The target is a DUF4375 domain-containing protein from Campylobacterales.

Target sequence: MSLSETQKQTIKASTELYRSEITQINSWIYNEADDERCDQLYLLRALCSIEHGNRIGLFNDDEASEEYFEEVAKEVNRYFHEKDDAELFDDISILEDDVRERYFENPAKEKQAILNALKLSF

Starting binder sequence: MSEPISEEELDLLFDLHDRAVIRFSREAAEELAERLERSPSPALRELAGEYVDLGLDNPPRTREEQRAWDRANHGRSERFFAALEAAR

Here is the predicted structure of the unmutated complex.
């Protein structure tokens, strides 16, 4: 059975918001010269991806949702374990519980904290 | 003459691009290139070749490599988003 019209509109709205957010973040990254600020922008981008996945995950197949979050978890893992590159891309189980809790259970709190620290807004 | 591209197809193209370019999915890049080649939009078709070989066998592994990738990809992504808007 296909998604309802309300579910389709929710996915469309989330996609529009996410597209707007990553367009802005990618522009900030492109123009950022400071390495520490740029690292925070990459984390911000990943958090927006997680929020988008959360907003649409109720309407997607459970297996497809898990694949999406595993792809995003690999991205987050890269920023915490960059020096062990090959194993980080292939093994998301090494994400520590506090990283998963902070970034996947309540991404909005960390997203706002990064925006405040960088003195940026969307 | 040509049929408009549905909002669902435009959202799918955006999702494939995001997965290919942000999360380095070779499978998403291949599907994106195939769909761009067959698109009724000339602007989207013109971009198909840019996604055939993104070099995702060796994705960026360090922060320096990630920044280099994003800087090199910036113009391609801007052209892709413009083409999506033109096709809307």
């Amino acid at each position: 059975m296909s998604l309802s019209e309300t579910q389709k509109q929710t996915i469309k709205a989330s996609t529009e918001l996410y597209r707007s957010e990553i367009t802005q973040i990618n522009s900030w990254i492109y123009n950022e010269a400071d390495d520490e600020r740029c690292d925070q922008l990459y984390l911000l981008r990943a958090l927006c991806s997680i929020e988008h996945g959360n907003r649409i995950g109720l309407f997607n197949d459970d297996e497809a949702s898990e694949e999406y979050f595993e792809e995003v978890a690999k991205e987050v893992n890269r920023y915490f374990h960059e020096k062990d590159d090959a194993e980080l891309f292939d093994d998301i189980s090494i994400l520590e519980d506090d990283v998963r809790e902070r970034y996947f259970e309540n991404p909005a709190k960390e997203k706002q904290a990064i925006l405040n620290a960088l003195k940026l807004s969307f | 003459m040509s049929e408009p591209i549905s909002e669902e197809e435009l959202d799918l193209l955006f999702d494939l691009h995001d997965r290919a370019v942000i999360r380095f999915s070779r499978e998403a890049a291949e599907e994106l290139a195939e769909r761009l080649e067959r698109s009724p939009s000339p602007a989207l078709r013109e971009l198909a070749g840019e996604y055939v070989d993104l070099g995702l066998d060796n994705p960026p592994r360090t922060r320096e490599e990630q920044r280099a990738w994003d800087r090199a990809n910036h113009g391609r992504s801007e052209r892709f988003f413009a083409a999506l808007e033109a096709a809307r």

All structures here are computer models, and all effects on binding are predicted from those models rather than measured.

Does changing the binder's Phe24 to Asp tend to improve or spoil binding? It is predicted to spoil it badly. This loop phenylalanine rests against target Arg78, and the mutant cannot be placed reliably on the target. Aspartate could in principle pair with arginine, so the ring's broad surface seems more useful here than an opposite charge.

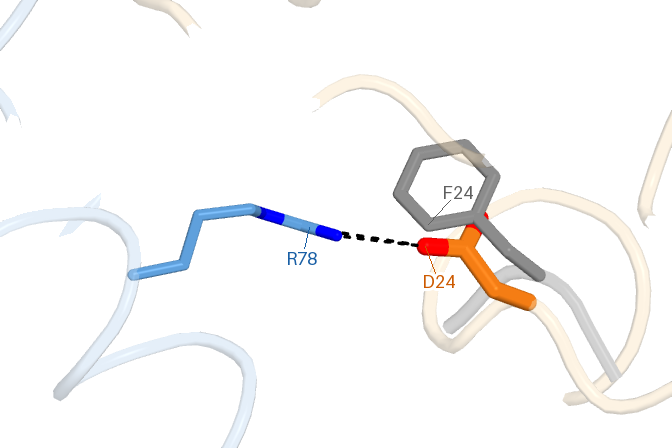
Phe24 to Asp beside target Arg78, with the old side chain in gray, the new one in orange and the target in blue. Here and below, any dashes link polar atoms that lie close in one sampled model; the text goes by what most predictions agree on, which may be fewer bonds.

How would binding shift if the binder took on His74 to Tyr? It is expected to stay about level. Both rings lie against target Tyr30 from helix 4, which suggests that either can do the job. Binder Arg23 adds a hydrogen bond to target Ser49, but the starting design remains the current lead.

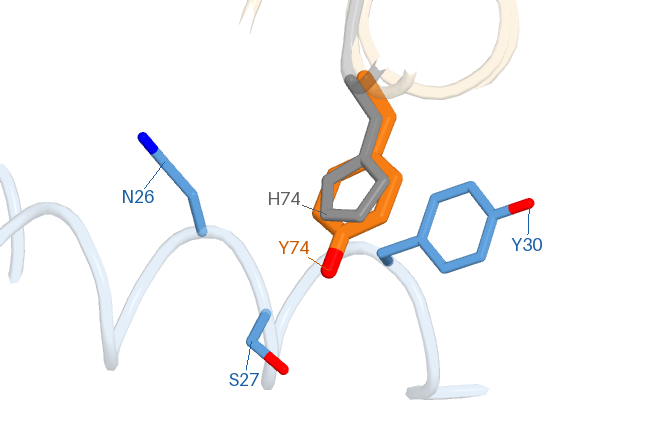
His74 to Tyr, with target Asn26, Ser27 and Tyr30.

Is a mutant with Arg23 to Tyr and His74 to Leu at least as good as the current lead? No, its predicted binding falls short. In helix 1, Tyr23 keeps the arginine's contacts with target Glu71 and Val72, leaves Tyr68, reaches Glu75 and hydrogen-bonds to Ser49. Leu74 still meets target Tyr30. Losses elsewhere include the salt bridge from binder Arg67 to target Asp35, and neither substitution can be blamed alone.

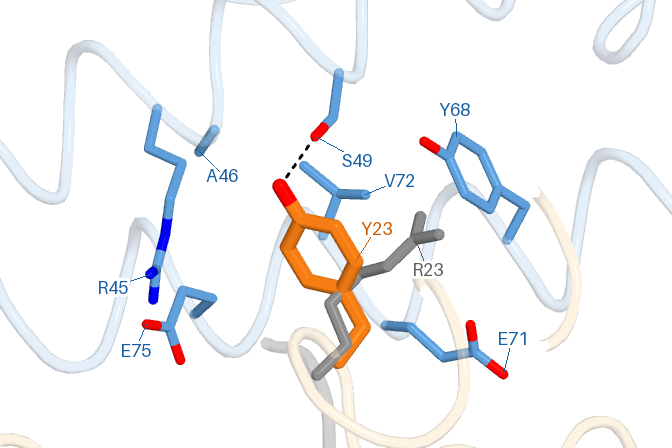
Arg23 to Tyr, with target Ser49, Tyr68, Glu71, Val72 and Glu75.

What verdict would you give Arg67 to Tyr? Unfavourable; modelled binding goes down. This helix 4 arginine forms a salt bridge with target Asp35 and a hydrogen bond to the Glu32 backbone. Tyrosine instead bonds to target Asp39 and the Asp35 backbone while touching Cys38 and Tyr42. In so acidic a patch, these contacts probably cannot replace a positive charge.

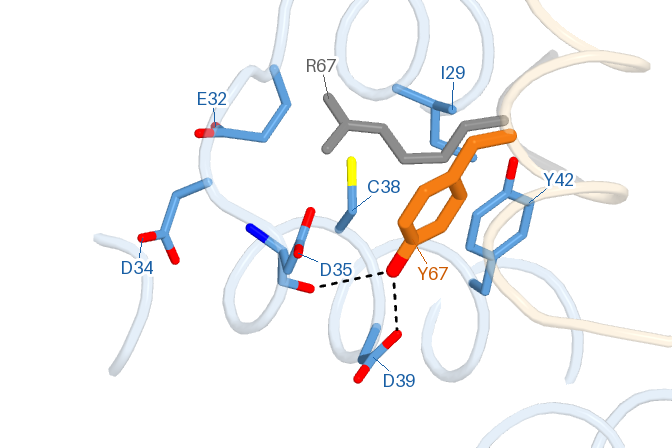
Arg67 to Tyr, with target Glu32, Asp35, Cys38, Asp39 and Tyr42.

Do Arg67 to Phe and Arg71 to Glu together help or harm binding? They do great harm in the prediction, leaving no dependable bound arrangement. Phenylalanine cannot make Arg67's polar contacts, while glutamate reverses the charge of a helix 4 residue that leans on target Tyr30. Either could contribute.

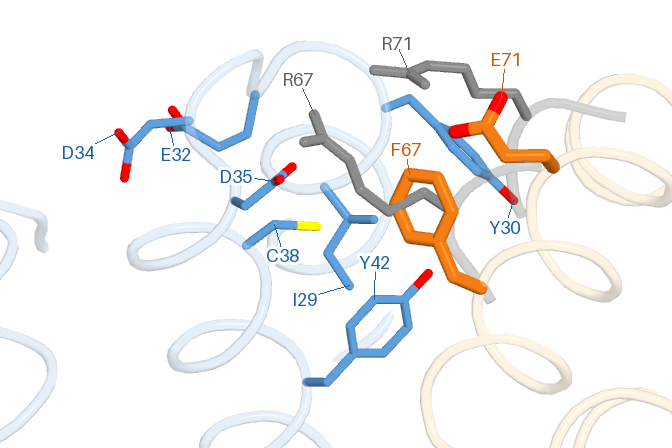
Arg67 to Phe and Arg71 to Glu, with target Tyr30, Glu32, Asp35 and Cys38.

How would binding respond to Phe81 to Tyr? It would hardly move, by the modelled result. Phe81, in helix 4, only grazes target Thr23. Tyrosine settles against target Arg19, while binder Phe24 loses touch with target Arg78, so gain and loss may cancel. The substitution is not kept.

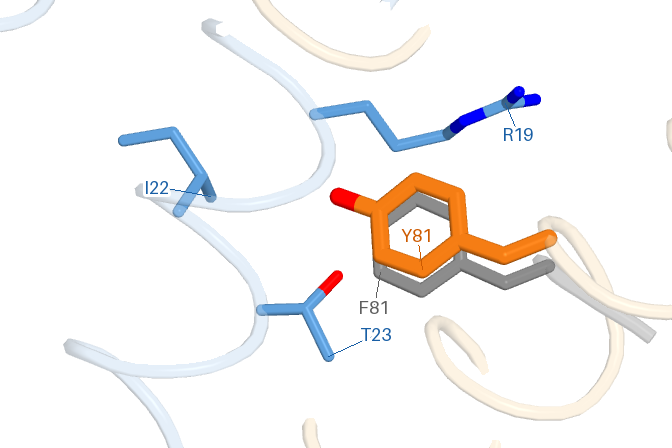
Phe81 to Tyr, with target Arg19, Ile22 and Thr23.

Does a binder carrying Ile22 to Gln and Pro60 to Tyr measure up to the current lead? No, it is predicted to fall far short. Binder Ile22, in helix 1, sits against target Arg45, and the loop residue Pro60 brushes target Arg78. The mutant's placement is uncertain. Losing a hydrophobic contact or loosening a proline-stiffened loop could each be responsible.

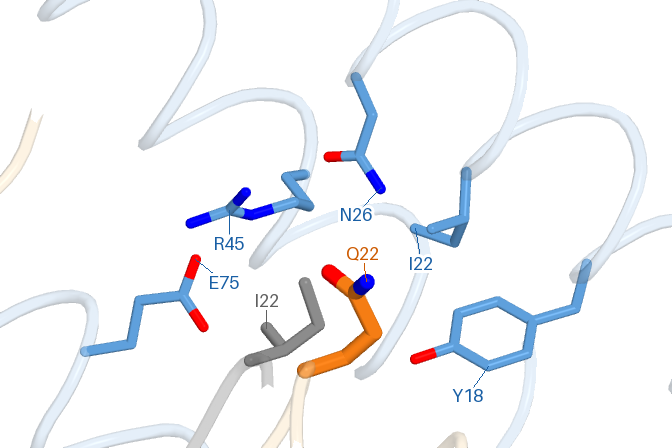
Binder Ile22 to Gln, with target Tyr18, Ile22, Asn26, Arg45 and Glu75.

What is the verdict on Asn73 to Ser with Phe81 to Leu? Favourable; predicted binding goes up, and this mutant becomes the current lead. Both positions are in helix 4. Residue 73 has no lasting target contact in either form, whereas Leu81 nestles against target Thr23, which phenylalanine only skimmed. Binder Arg23 gains a salt bridge to target Glu75 and binder Asp70 meets target Ile29, though helix 1 gives up some packing. Leucine may fit better, but its effect cannot be separated from serine's.

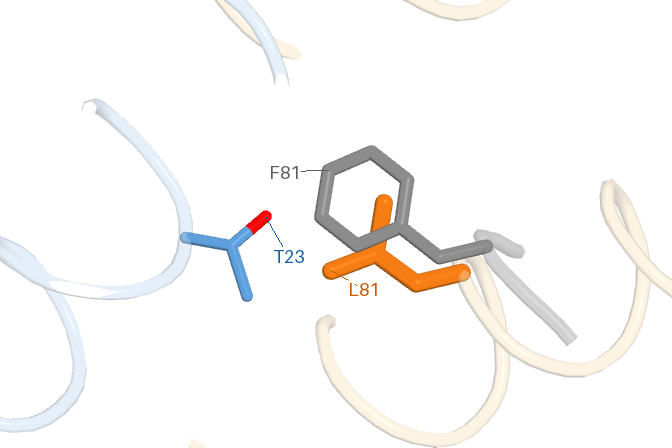
Phe81 to Leu beside target Thr23.

Does His74 to Asn tend to improve or spoil binding? It spoils computed binding severely. The histidine lies against target Tyr30, and with asparagine no convincing complex emerges. Since tyrosine is tolerated here, the likely problem is that a small amide offers too little surface to the target's ring.

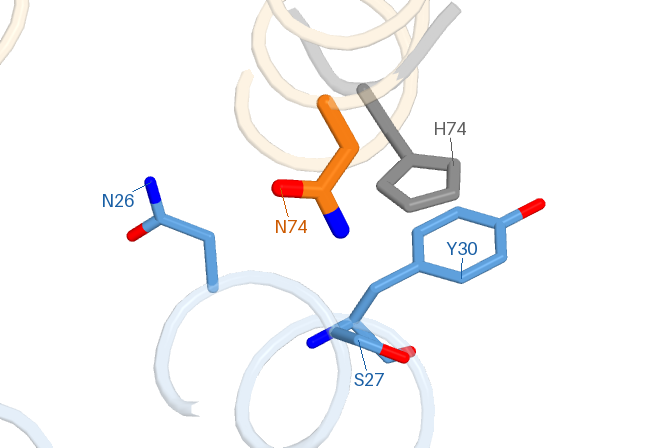
His74 to Asn laid onto the earlier design's pose, with target Asn26, Ser27 and Tyr30.

How would binding shift with Leu10 to Ile? No real shift is predicted, and Leu10 stays. Both side chains barely reach target Arg19 from helix 1, so their branching probably matters little. The salt bridge from binder Arg23 to target Glu75 disappears without evident cost.

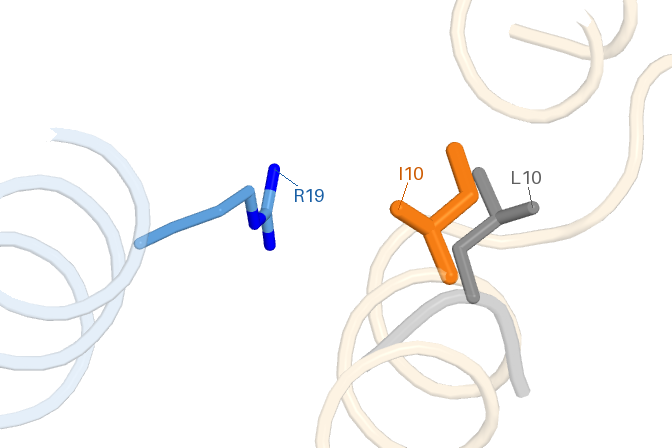
Leu10 to Ile beside target Arg19.

With the current lead as the bar, does Arg63 to Gln clear it? No, predicted binding drops far below it. Arg63, in helix 4, forms a salt bridge with target Asp39. Glutamine still hydrogen-bonds to that residue and adds a bond to the target's Asp35 backbone, suggesting that the charge itself matters. Binder Pro60 also loses its backbone bond to target Arg78, and binder Glu27 comes near the similarly charged target Glu67.

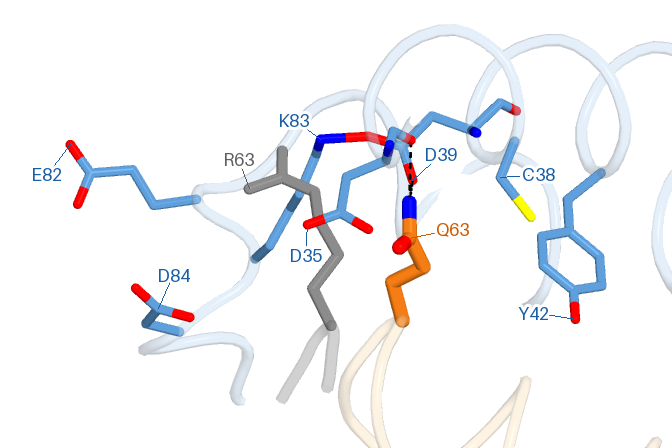
Arg63 to Gln, with target Asp35, Asp39, Tyr42 and Glu82.

How would you judge Arg23 to Ser combined with Arg67 to Val? Very unfavourable; computed binding falls steeply, with no trustworthy fit to the target. The arginines form salt bridges with target Glu75 and Asp35 respectively. Short, neutral replacements probably lack both the reach and the charge for these sites, though their separate costs are unknown.

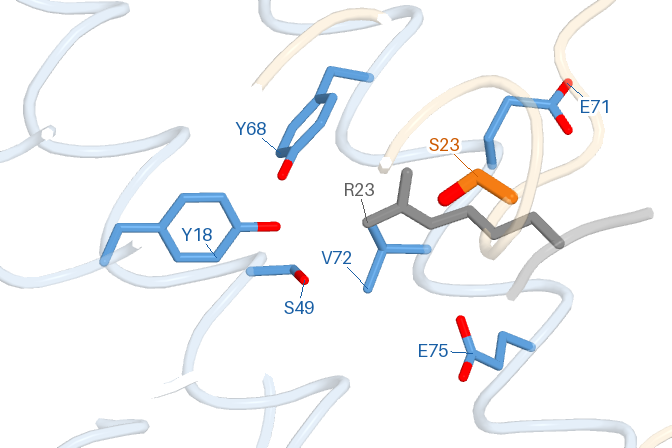
Arg23 to Ser, with target Ser49, Glu71 and Glu75.

Is changing the binder's Arg19 to Asp likely to help or hurt? It is expected to hurt binding greatly. This helix 1 arginine lies along target Glu71 and forms a salt bridge with it. Aspartate would set one negative charge against another, which may explain why the mutant finds no settled position.

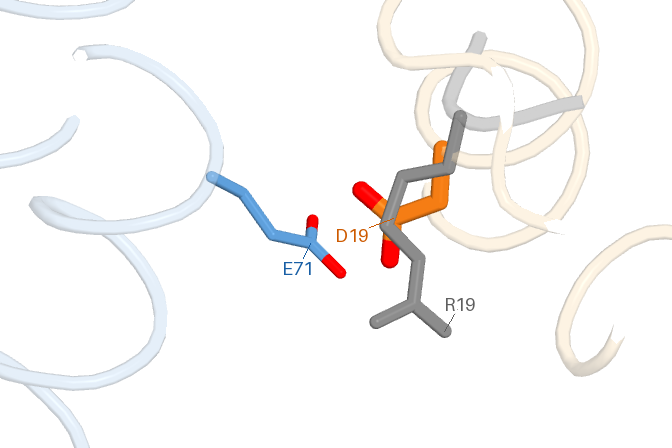
Binder Arg19 to Asp laid onto the earlier design's pose, beside target Glu71.

What would happen to binding if the binder took on Asp18 to Val? It is predicted to strengthen, and Val18 joins Ser73 and Leu81 in the current lead. The helix 1 aspartate hydrogen-bonds to target Tyr18, whereas valine makes only glancing contact, so the local contacts do not explain the gain. Removing a charge that is costly to shield from water may help. Elsewhere, binder Arg67 bonds to the backbone of target Ile29 and binder Leu81 reaches target Arg19, while binder Arg61 loses a salt bridge to target Glu87.

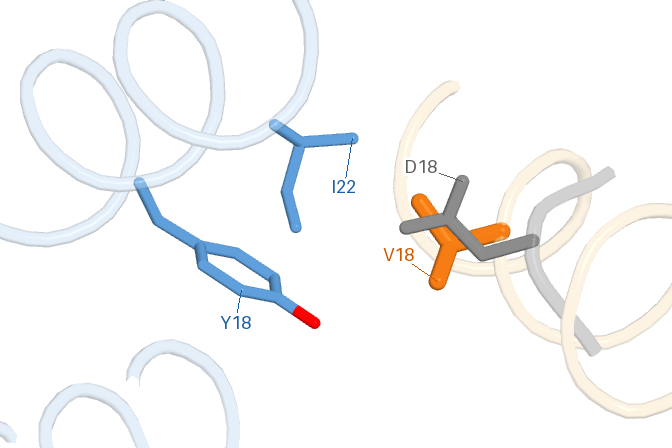
Asp18 to Val, with target Tyr18 and Ile22.

Can a mutant with Phe14 to Glu and Pro60 to Asp match the current lead? No, its modelled binding is far weaker and its placement unreliable. Phe14, in helix 1, presses against target Tyr18 and Arg19, and Pro60's backbone bonds to target Arg78. Nearby arginines might seem to invite acids, but the ring's packing, the loop's shape or both appear to matter more.

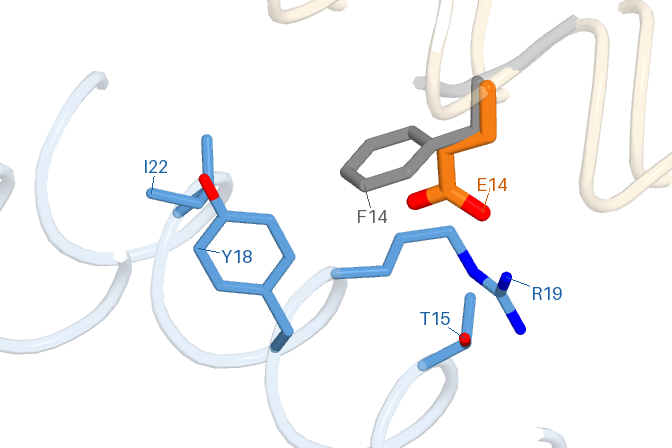
Phe14 to Glu laid onto the earlier design's pose, with target Thr15, Tyr18, Arg19 and Ile22.

What verdict would you give Gln66 to Leu with Arg67 to Leu? Unfavourable; predicted binding declines. Both helix 4 leucines lie against target Tyr42. However, Gln66's hydrogen bonds to target Arg78 and Tyr79 are gone, as are Arg67's bonds to the target backbone and its salt bridge with Asp35. Hydrophobic packing seems a poor exchange for this polar network.

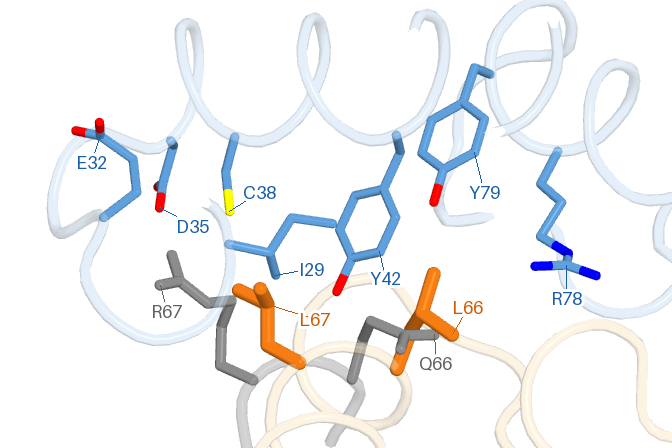
Gln66 to Leu and Arg67 to Leu, with target Glu32, Asp35, Tyr42, Arg78 and Tyr79.

The best design overall carries Asp18 to Val, Asn73 to Ser and Phe81 to Leu, and is predicted to bind far better than the starting binder.

Its sequence: MSEPISEEELDLLFDLHVRAVIRFSREAAEELAERLERSPSPALRELAGEYVDLGLDNPPRTREEQRAWDRASHGRSERFLAALEAAR

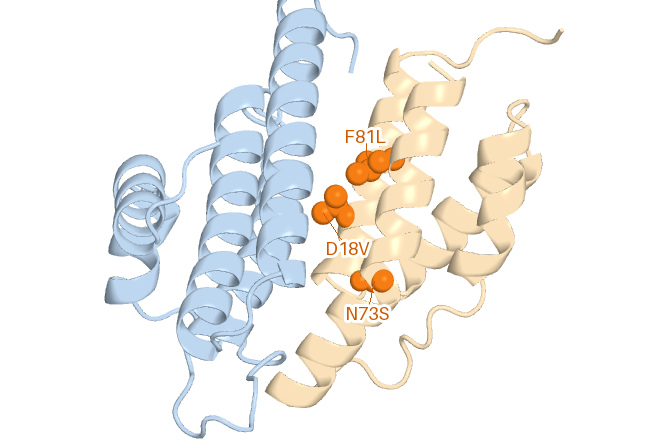
The whole final complex, with the target in pale blue, the binder in pale orange and the side chains that differ from the start as orange spheres.

For this target, the predictions favour long, positive side chains facing its acidic patches. Binder Arg19 and Arg23 meet target Glu71 and Glu75, while binder Arg63 and Arg67 meet target Asp39 and Asp35. Single substitutions support the arginines at 19, 63 and 67; the case for Arg23 rests on double mutants.

The predictions also favour rings at binder position 24, against target Arg78, and at 74, against target Tyr30, where histidine and tyrosine serve about equally. Valine is preferred to aspartate at binder position 18, and Ser73 and Leu81 are favoured as a pair. On the less direct evidence of paired changes, the binder should keep hydrophobic Phe14 and Ile22, the loop's Pro60 and hydrogen-bonding Gln66. The changes to avoid, as modelled, are neutralising or reversing the interface arginines, replacing packing residues with acids or small polar groups, and trading polar bonds for hydrophobic contact alone.